The target is a polymorphic toxin type 24 domain-containing protein from Actinomycetes.

Target sequence: MVARGTICRWQDGPKNGTLYKTDPETGKVTNYTTYDSDGRALKHVDLEGSPHGGVETPHVVEYARNENPKTGQVFVRPSRSVRAAFPWEIP

Starting antibody Fv, with each chain numbered sequentially: VH: QVQLVQSGAEVKKPGASVKVSCKASGYTFTSSKINWMRQAPGQGLEWMGWISPFFLYTTYADKFQGRVTFTLDTSISTAYMELSRLRSDDTAVYYCARLNKEPPPHREIDIWGQGTLVTVSS VL: DVVMTQSPLSLPVTLGQPASISCRSSQSLLYDDGRNILHWYLQKPGQSPQLLIYEASNRFSGVPDRFSGSGSGTDFTLKISRVEAEDVGVYYCMQTLYTRFTFGQGTKLEIK

Structure prediction before any mutation:
Amino acid sequence: MVARGTICRWQDGPKNGTLYKTDPETGKVTNYTTYDSDGRALKHVDLEGSPHGGVETPHVVEYARNENPKTGQVFVRPSRSVRAAFPWEIP
Amino acid sequence: QVQLVQSGAEVKKPGASVKVSCKASGYTFTSSKINWMRQAPGQGLEWMGWISPFFLYTTYADKFQGRVTFTLDTSISTAYMELSRLRSDDTAVYYCARLNKEPPPHREIDIWGQGTLVTVSS
Amino acid sequence: DVVMTQSPLSLPVTLGQPASISCRSSQSLLYDDGRNILHWYLQKPGQSPQLLIYEASNRFSGVPDRFSGSGSGTDFTLKISRVEAEDVGVYYCMQTLYTRFTFGQGTKLEIK
Repeated sequence: MVARGTICRWQDGPKNGTLYKTDPETGKVTNYTTYDSDGRALKHVDLEGSPHGGVETPHVVEYARNENPKTGQVFVRPSRSVRAAFPWEIP
Repeated sequence: QVQLVQSGAEVKKPGASVKVSCKASGYTFTSSKINWMRQAPGQGLEWMGWISPFFLYTTYADKFQGRVTFTLDTSISTAYMELSRLRSDDTAVYYCARLNKEPPPHREIDIWGQGTLVTVSS
Repeated sequence: DVVMTQSPLSLPVTLGQPASISCRSSQSLLYDDGRNILHWYLQKPGQSPQLLIYEASNRFSGVPDRFSGSGSGTDFTLKISRVEAEDVGVYYCMQTLYTRFTFGQGTKLEIK
């Protein structure tokens, strides 16, 4: 289930993997998220749907890595900007 | 050897539809996107869109959205382009072409079909 | 969409002389890995386009070394050091960095 919101729904997933989502009515893939070796999101690609941040689909939200300097703990957060997908990001 | 072989020339009346086939051989058909281009007589090349075999995802150039449909039949390694509601200015040679499949990051169209002339006249 | 602008559109050349074709893009074609995602094609009379140069400067297999490509970002050049009769046709630049692929208008090379 993909939900709108400011909190990333895709920040955790399969290590070195990709999580695909489909439209339940058509069976077509509508978006996917790629993950690093720790299972933290790298990017989320919307293949279909409404524009986001003024950018038409296919578009990409990249995830930034941040480290808490006190604890060494690493978080991921979606980038504030959205970009058009490159041809190779469209499977 | 890698080849894309297209169906033969077509003559159509305005308002009809045309379906052009593009049969691939010599490579793994499902590994590469198939692009469609056209070229009106005496004119330059125009990209119409692509179909990706992995998810059957299609991308159409805005100009053709709503009139063109790309499909695949993976059992016979064949791609199809169907253009509906034909007009006289759809008269063109239509090409299928392969986006280079080699990872990473080959990004050129490397193999073209021989072209299919579609003539739309009253 | 990325607009690709070629010049000249018509290029009459004497056999044995050099030729040069310019292609400019409305957006940078330089990807963050340092490659320029700009390609050159030749369409000989009555034939399908054929790849000459990929990623700005790499000759495709079987392409004679008299063809070379250069440039970066928004400005690209195809050069033929010594034009031969078989080089006649229409030359196109094409970008495939951004999904809606676009071609230049074409440059028709003819022998004077």

All structures and binding changes here are computed predictions, not measurements.

## Mutant 1

Does heavy Trp50Ile/light Leu97Gln do anything to binding?

Result: Yes, it weakens predicted binding. In the starting design, heavy Trp50 rests against target Pro87 and Ile90, and light Leu97 against target Phe86 and Trp88. The mutant has no reliable pose, but a smaller side chain and a more polar one plausibly cover this hydrophobic stretch less well. The starting design remains the current lead.

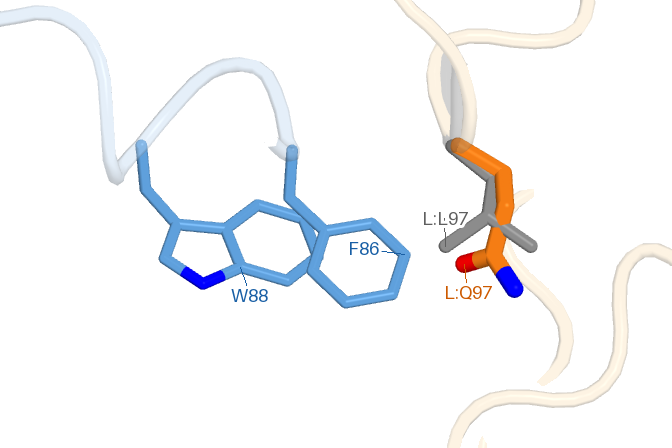
Light Leu97Gln overlaid on the earlier pose, with the old side chain gray, the new one orange, and target Phe86 and Trp88 blue. The close-ups each come from a single predicted structure, whose polar contacts are dashed; the text counts only contacts that most of the models share.

## Mutant 2

Would light Leu97Met/Tyr98His compromise the binder's hold?

Result: Unlikely; the hold is predicted to tighten, and this becomes the current lead. Light Met97 keeps target Phe86 but gives up Trp88, which light Ile37 now meets. Light His98 loses the tyrosine's contact with target Phe86 and only grazes Pro87. The light loops may settle better around the two aromatic rings, though the contacts don't clearly explain the gain.

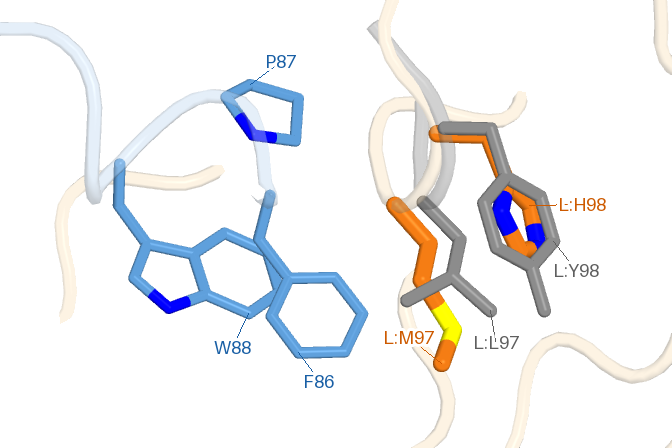
Light Leu97Met/Tyr98His beside target Phe86, Pro87 and Trp88.

## Mutant 3

Does heavy Ser52Arg/Tyr57Asp make the association less stable?

Result: Yes, the modelled association is far less stable. In the current lead, heavy Ser52 hydrogen-bonds to the backbone of target Pro91, while heavy Tyr57 bonds to the backbone of target Leu47 and lies against Leu47 and Ile90. The mutant cannot be placed with confidence. Arginine may crowd the site, and aspartate would put a charge against nonpolar side chains.

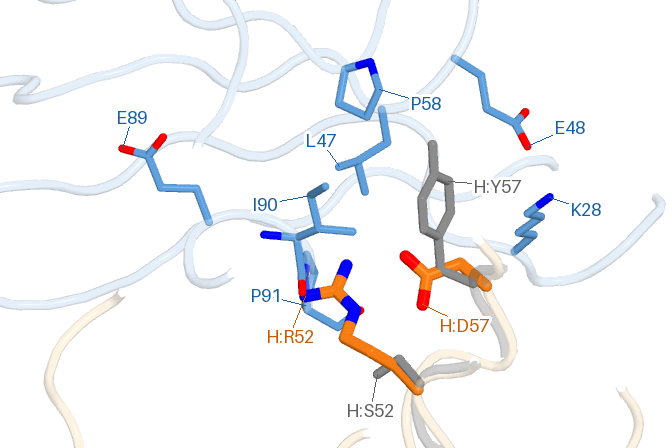
Heavy Ser52Arg/Tyr57Asp overlaid on the earlier pose, near target Leu47, Ile90 and Pro91.

## Mutant 4

Would ordering light Tyr31Arg/Thr99Ala give me a better binder?

Result: No, a far worse one is predicted, with no dependable pose. Light Tyr31 normally leans on target Phe86 and Trp88, and light Thr99 hydrogen-bonds to the backbone of target Ala85. Losing the ring, the threonine side chain or both could be responsible.

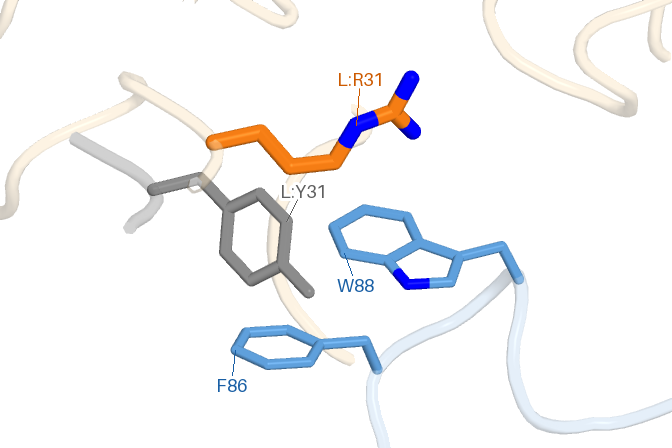
Light Tyr31Arg beside target Phe86 and Trp88.

## Mutant 5

I need a binder at least as good as the current lead. Does heavy Tyr57Trp/Arg107Trp clear that bar?

Result: Yes, it roughly matches the lead in the prediction, but is not carried forward. Heavy Trp57 still touches target Leu47, trading the backbone bond and the Ile90 contact for target Lys28 and Glu48. Heavy Trp107 meets target Trp88, as arginine did. Elsewhere, packing is gained on target Pro87 and Ile90 and lost on Trp88, so the changes may cancel.

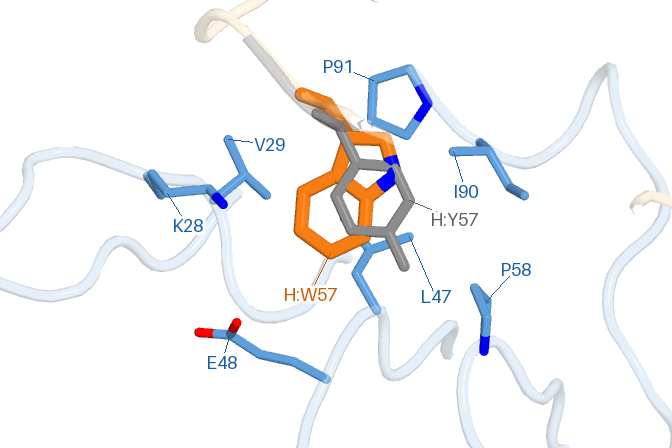
Heavy Tyr57Trp near target Lys28, Leu47, Glu48 and Ile90.

## Mutant 6

Is heavy Trp50Leu/light Tyr31Val predicted to improve on the current lead?

Result: No, it is a large predicted step backward. The mutations remove the heavy-chain ring over target Ile90 and the light-chain ring over target Phe86 and Trp88. No trustworthy pose emerges; the smaller replacements probably cannot span the same surface.

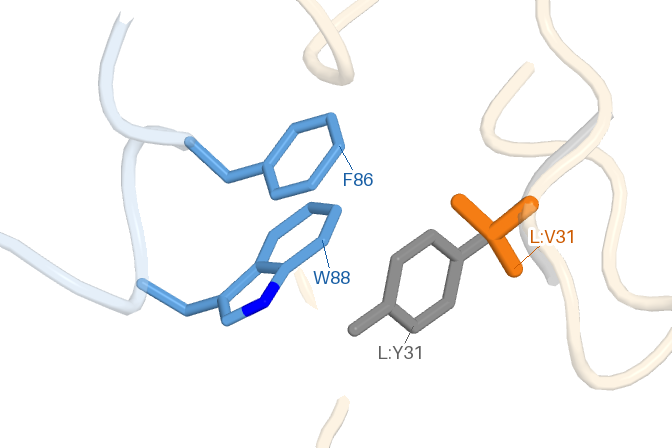
Light Tyr31Val overlaid on the earlier pose, beside target Phe86 and Trp88.

## Mutant 7

Does heavy Lys33Gln/light Thr99Ile change binding at all?

Result: Yes, it greatly strengthens predicted binding, and both mutations join the current lead. Heavy Lys33 hydrogen-bonds to the target backbone at Ile90, whereas glutamine reaches both Pro87 and Ile90. Light Ile99 exchanges threonine's backbone bond to target Ala85 for packing against Pro58, Ala85 and Pro87.

Heavy Trp50 and Phe55 also gain packing, although heavy Tyr57 loses its backbone bond. An amide likely suits the exposed backbone and isoleucine the nonpolar patch, but their contributions cannot be separated.

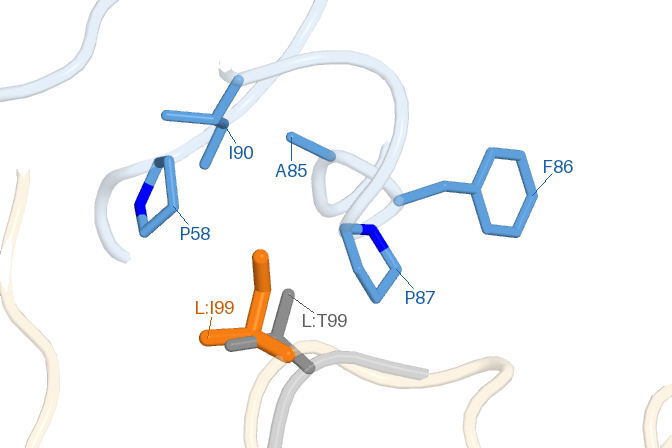
Light Thr99Ile among target Pro58, Ala85 and Pro87.

## Mutant 8

Would heavy Phe55Asn/light Thr96Val loosen the binder's grip?

Result: Yes, the grip is expected to loosen severely, and the pose becomes uncertain. In the current lead, heavy Phe55 nestles among target Tyr20, Val29, Tyr32, Leu47, Ile90 and Pro91, while light Thr96 only brushes target Pro87 and Trp88. A small polar asparagine in that hydrophobic pocket is the likelier cause, though it is not tested alone.

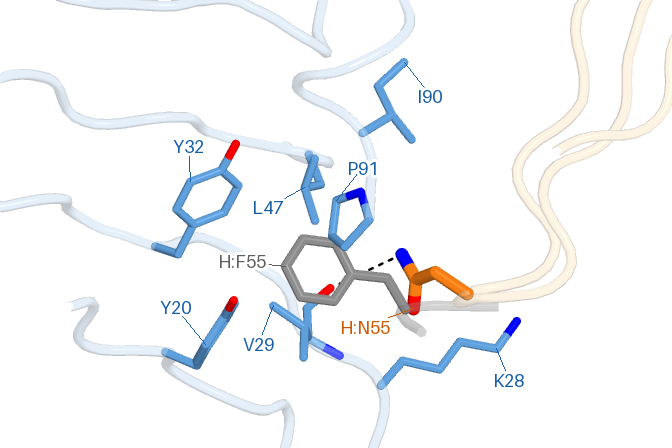
Heavy Phe55Asn among target Tyr20, Val29, Tyr32, Leu47 and Pro91.

## Mutant 9

Does heavy Tyr57Gly destabilize the complex?

Result: Yes, the predicted complex is much less stable. Heavy Tyr57 covers target Pro58 and Ile90 in the current lead, and the mutant has no convincing pose. Glycine leaves no side chain to pack and may also make CDR-H2 too flexible.

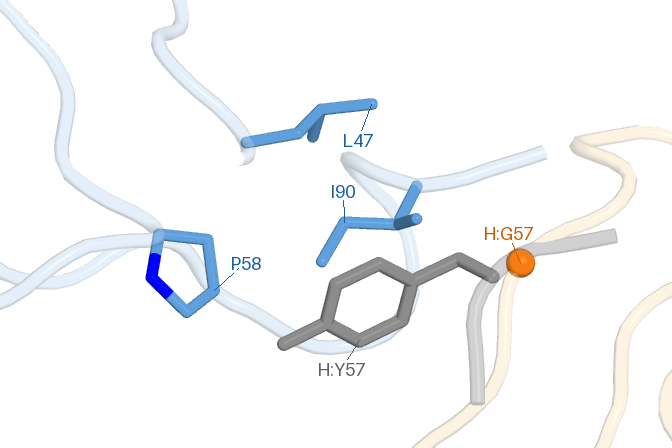
Heavy Tyr57Gly overlaid on the earlier pose, near target Leu47, Pro58 and Ile90.

## Mutant 10

Would I get a better binder by ordering heavy Leu99Phe?

Result: Yes, a better binder is predicted, and it becomes the current lead. Leucine at this CDR-H3 position makes no consistent target contact, but phenylalanine reaches target Pro87 and Trp88, apparently filling a gap with its larger, flat ring. Heavy Pro53 also gains target Pro91, and heavy Lys101 bonds to the backbone of target Ile90, while heavy Phe55 lets go of target Leu47.

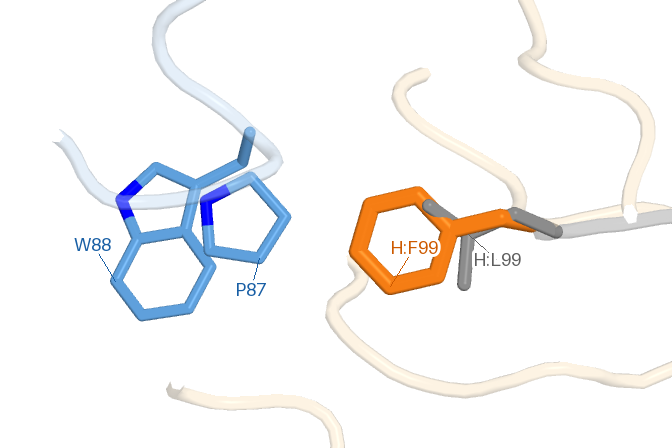
Heavy Leu99Phe beside target Pro87 and Trp88.

## Mutant 11

Is heavy Ser52Ala/Phe55Tyr at least as good as the current lead?

Result: No, its predicted binding falls short. Heavy Ala52 touches target Ile90 but lacks serine's bond to the Pro91 backbone. Heavy Tyr55 keeps the pocket contacts, adding target Leu47 and a backbone bond with Val29, while heavy Pro53 loses target Pro91. The missing serine hydroxyl or the added tyrosine hydroxyl may outweigh the new contacts.

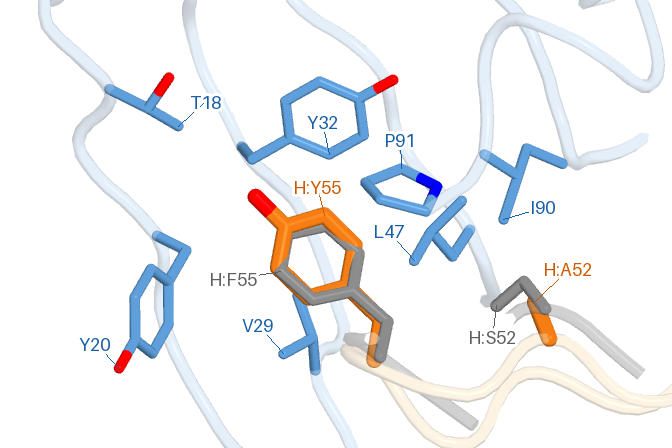
Heavy Ser52Ala/Phe55Tyr near target Val29, Leu47, Ile90 and Pro91.

## Mutant 12

Is heavy Phe55Trp expected to be an improvement?

Result: No, it is a predicted step backward. Tryptophan keeps phenylalanine's partners and adds target Leu47. Heavy Ser52 gains a bond to the backbone of target Ile90, but heavy Pro53 again loses target Pro91. The contacts alone don't explain the decline; perhaps the bigger ring nudges the loop out of its best fit.

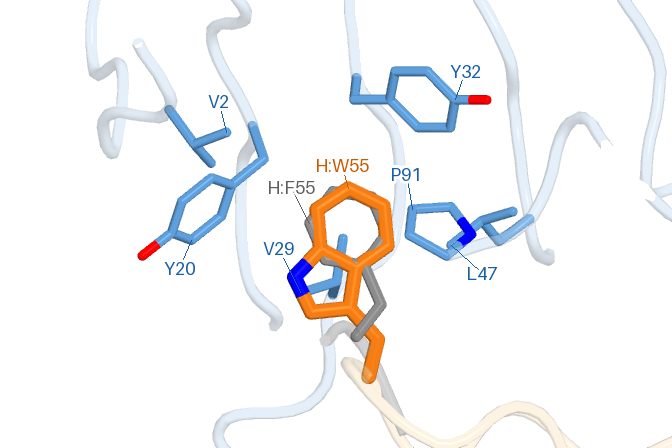
Heavy Phe55Trp among target Tyr20, Val29, Tyr32, Leu47 and Pro91.

## Mutant 13

Does heavy Ser52Asp/Phe55Tyr have any effect on binding?

Result: Yes, it sharply weakens computed binding. Heavy Asp52 loses the bond to target Pro91 and scarcely reaches Ile90. Heavy Tyr55 leaves target Tyr20 and Tyr32, and although the loop forms new backbone bonds, heavy Gln33 loses its bond to target Ile90. Tyr55 fares less badly alongside alanine, which suggests that aspartate's charge or size is poorly tolerated.

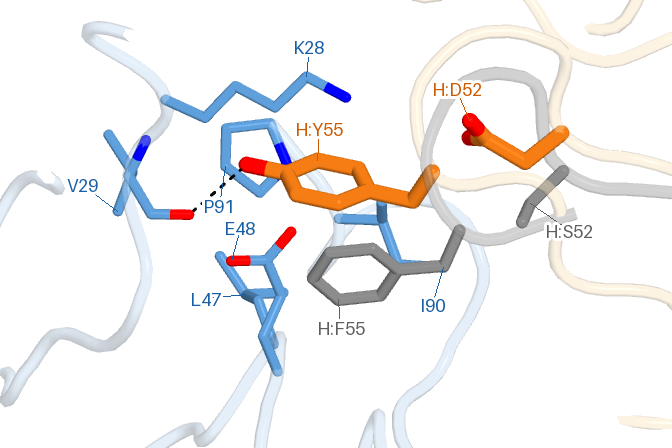
Heavy Ser52Asp/Phe55Tyr near target Val29, Ile90 and Pro91, with the old binder overlaid on the new pose.

## Mutant 14

Would heavy Ser52Ile compromise the hold on the target?

Result: Yes, the modelled hold is far weaker. Isoleucine presses against target Ile90 and Pro91 in place of serine's hydrogen bond. Heavy Gln33 loses its bonds to the target backbone, and heavy Trp50 loses target Pro87. Bulk here seems to disturb the neighboring contacts even without a charge.

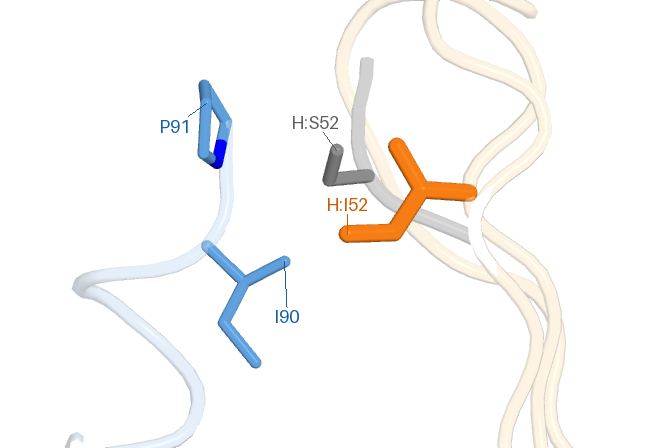
Heavy Ser52Ile beside target Ile90 and Pro91.

## Mutant 15

Does heavy Ser52Asn/Phe55Tyr reduce the stability of the complex?

Result: Yes, predicted stability drops steeply. Heavy Asn52 preserves the bond to target Pro91, yet heavy Tyr55 leaves target Tyr20, Tyr32 and Pro91 to lie against Lys28, Val29 and Leu47. Heavy Gln33, Trp50 and Pro53 lose contacts too. Keeping the hydrogen bond is apparently not enough when heavy position 52 grows.

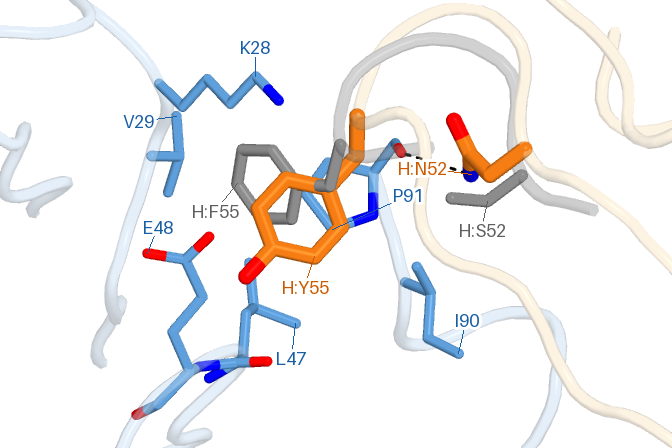
Heavy Ser52Asn/Phe55Tyr near target Lys28, Val29, Leu47 and Pro91, with the old binder overlaid on the new pose.

## Mutant 16

Would ordering light Tyr31Val/Phe101Leu get me a better binder?

Result: No, a worse one is predicted. Light Val31 keeps target Trp88 but loses Phe86, and light Leu101 only skims target Pro87, where phenylalanine packs. Heavy Phe99 also loses target Trp88, and heavy Lys101 its backbone bond. Both replacements probably lack the reach of the rings.

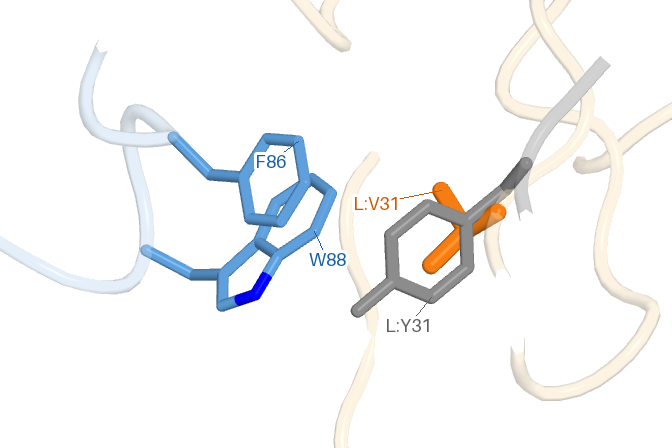
Light Tyr31Val beside target Phe86 and Trp88.

## Mutant 17

Does light His98Phe meet the bar set by the current lead?

Result: Yes, predicted binding is about the same, and the lead stays unchanged. Histidine and phenylalanine both make only glancing contact with target Pro87, which may be why the swap matters so little.

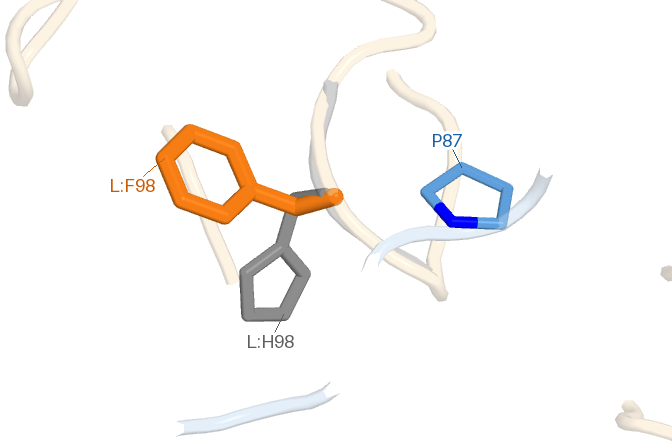
Light His98Phe beside target Pro87.

## What this target wants

The best design is mutant 10, which carries heavy Lys33Gln/Leu99Phe and light Leu97Met/Tyr98His/Thr99Ile. It is predicted to bind far better than the start, with a confidently modelled interface.

Final sequence: VH: QVQLVQSGAEVKKPGASVKVSCKASGYTFTSSQINWMRQAPGQGLEWMGWISPFFLYTTYADKFQGRVTFTLDTSISTAYMELSRLRSDDTAVYYCARFNKEPPPHREIDIWGQGTLVTVSS VL: DVVMTQSPLSLPVTLGQPASISCRSSQSLLYDDGRNILHWYLQKPGQSPQLLIYEASNRFSGVPDRFSGSGSGTDFTLKISRVEAEDVGVYYCMQTMHIRFTFGQGTKLEIK

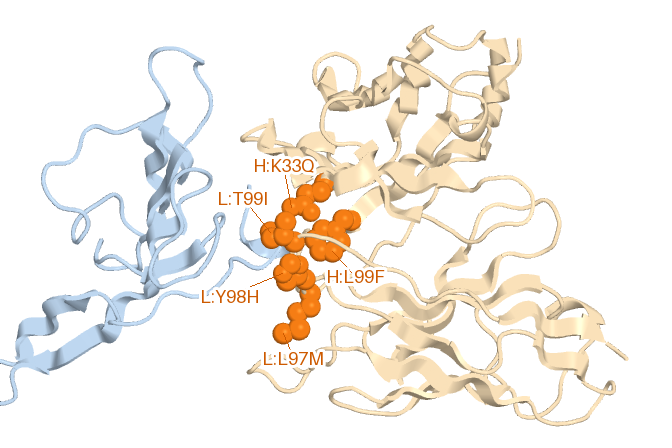
The final complex, with the target pale blue, the binder pale orange and side chains that differ from the start as orange spheres.

The predictions favor a binder that wraps the target's C-terminal stretch, Ala85 to Pro91, in nonpolar side chains while hydrogen-bonding to its backbone. Rings at heavy 50 and 99 and light 31 and 101 cover target Phe86, Pro87, Trp88 and Ile90, with another at heavy 57 beside target Leu47 and Pro58. Heavy Gln33 and light Ile99 are favored as a pair, supplying backbone bonds and packing respectively, as are light Met97 and His98.

Fit looks strictest in CDR-H2. Heavy 52 does best as a small, hydrogen-bonding serine, and heavy 55 as phenylalanine in the pocket of target Tyr20, Val29, Tyr32 and Pro91. Light 98 and perhaps heavy 107 are more forgiving. The predictions argue against enlarging heavy 52 or 55, replacing interface rings with small or charged residues, and assuming that extra contacts mean a better fit.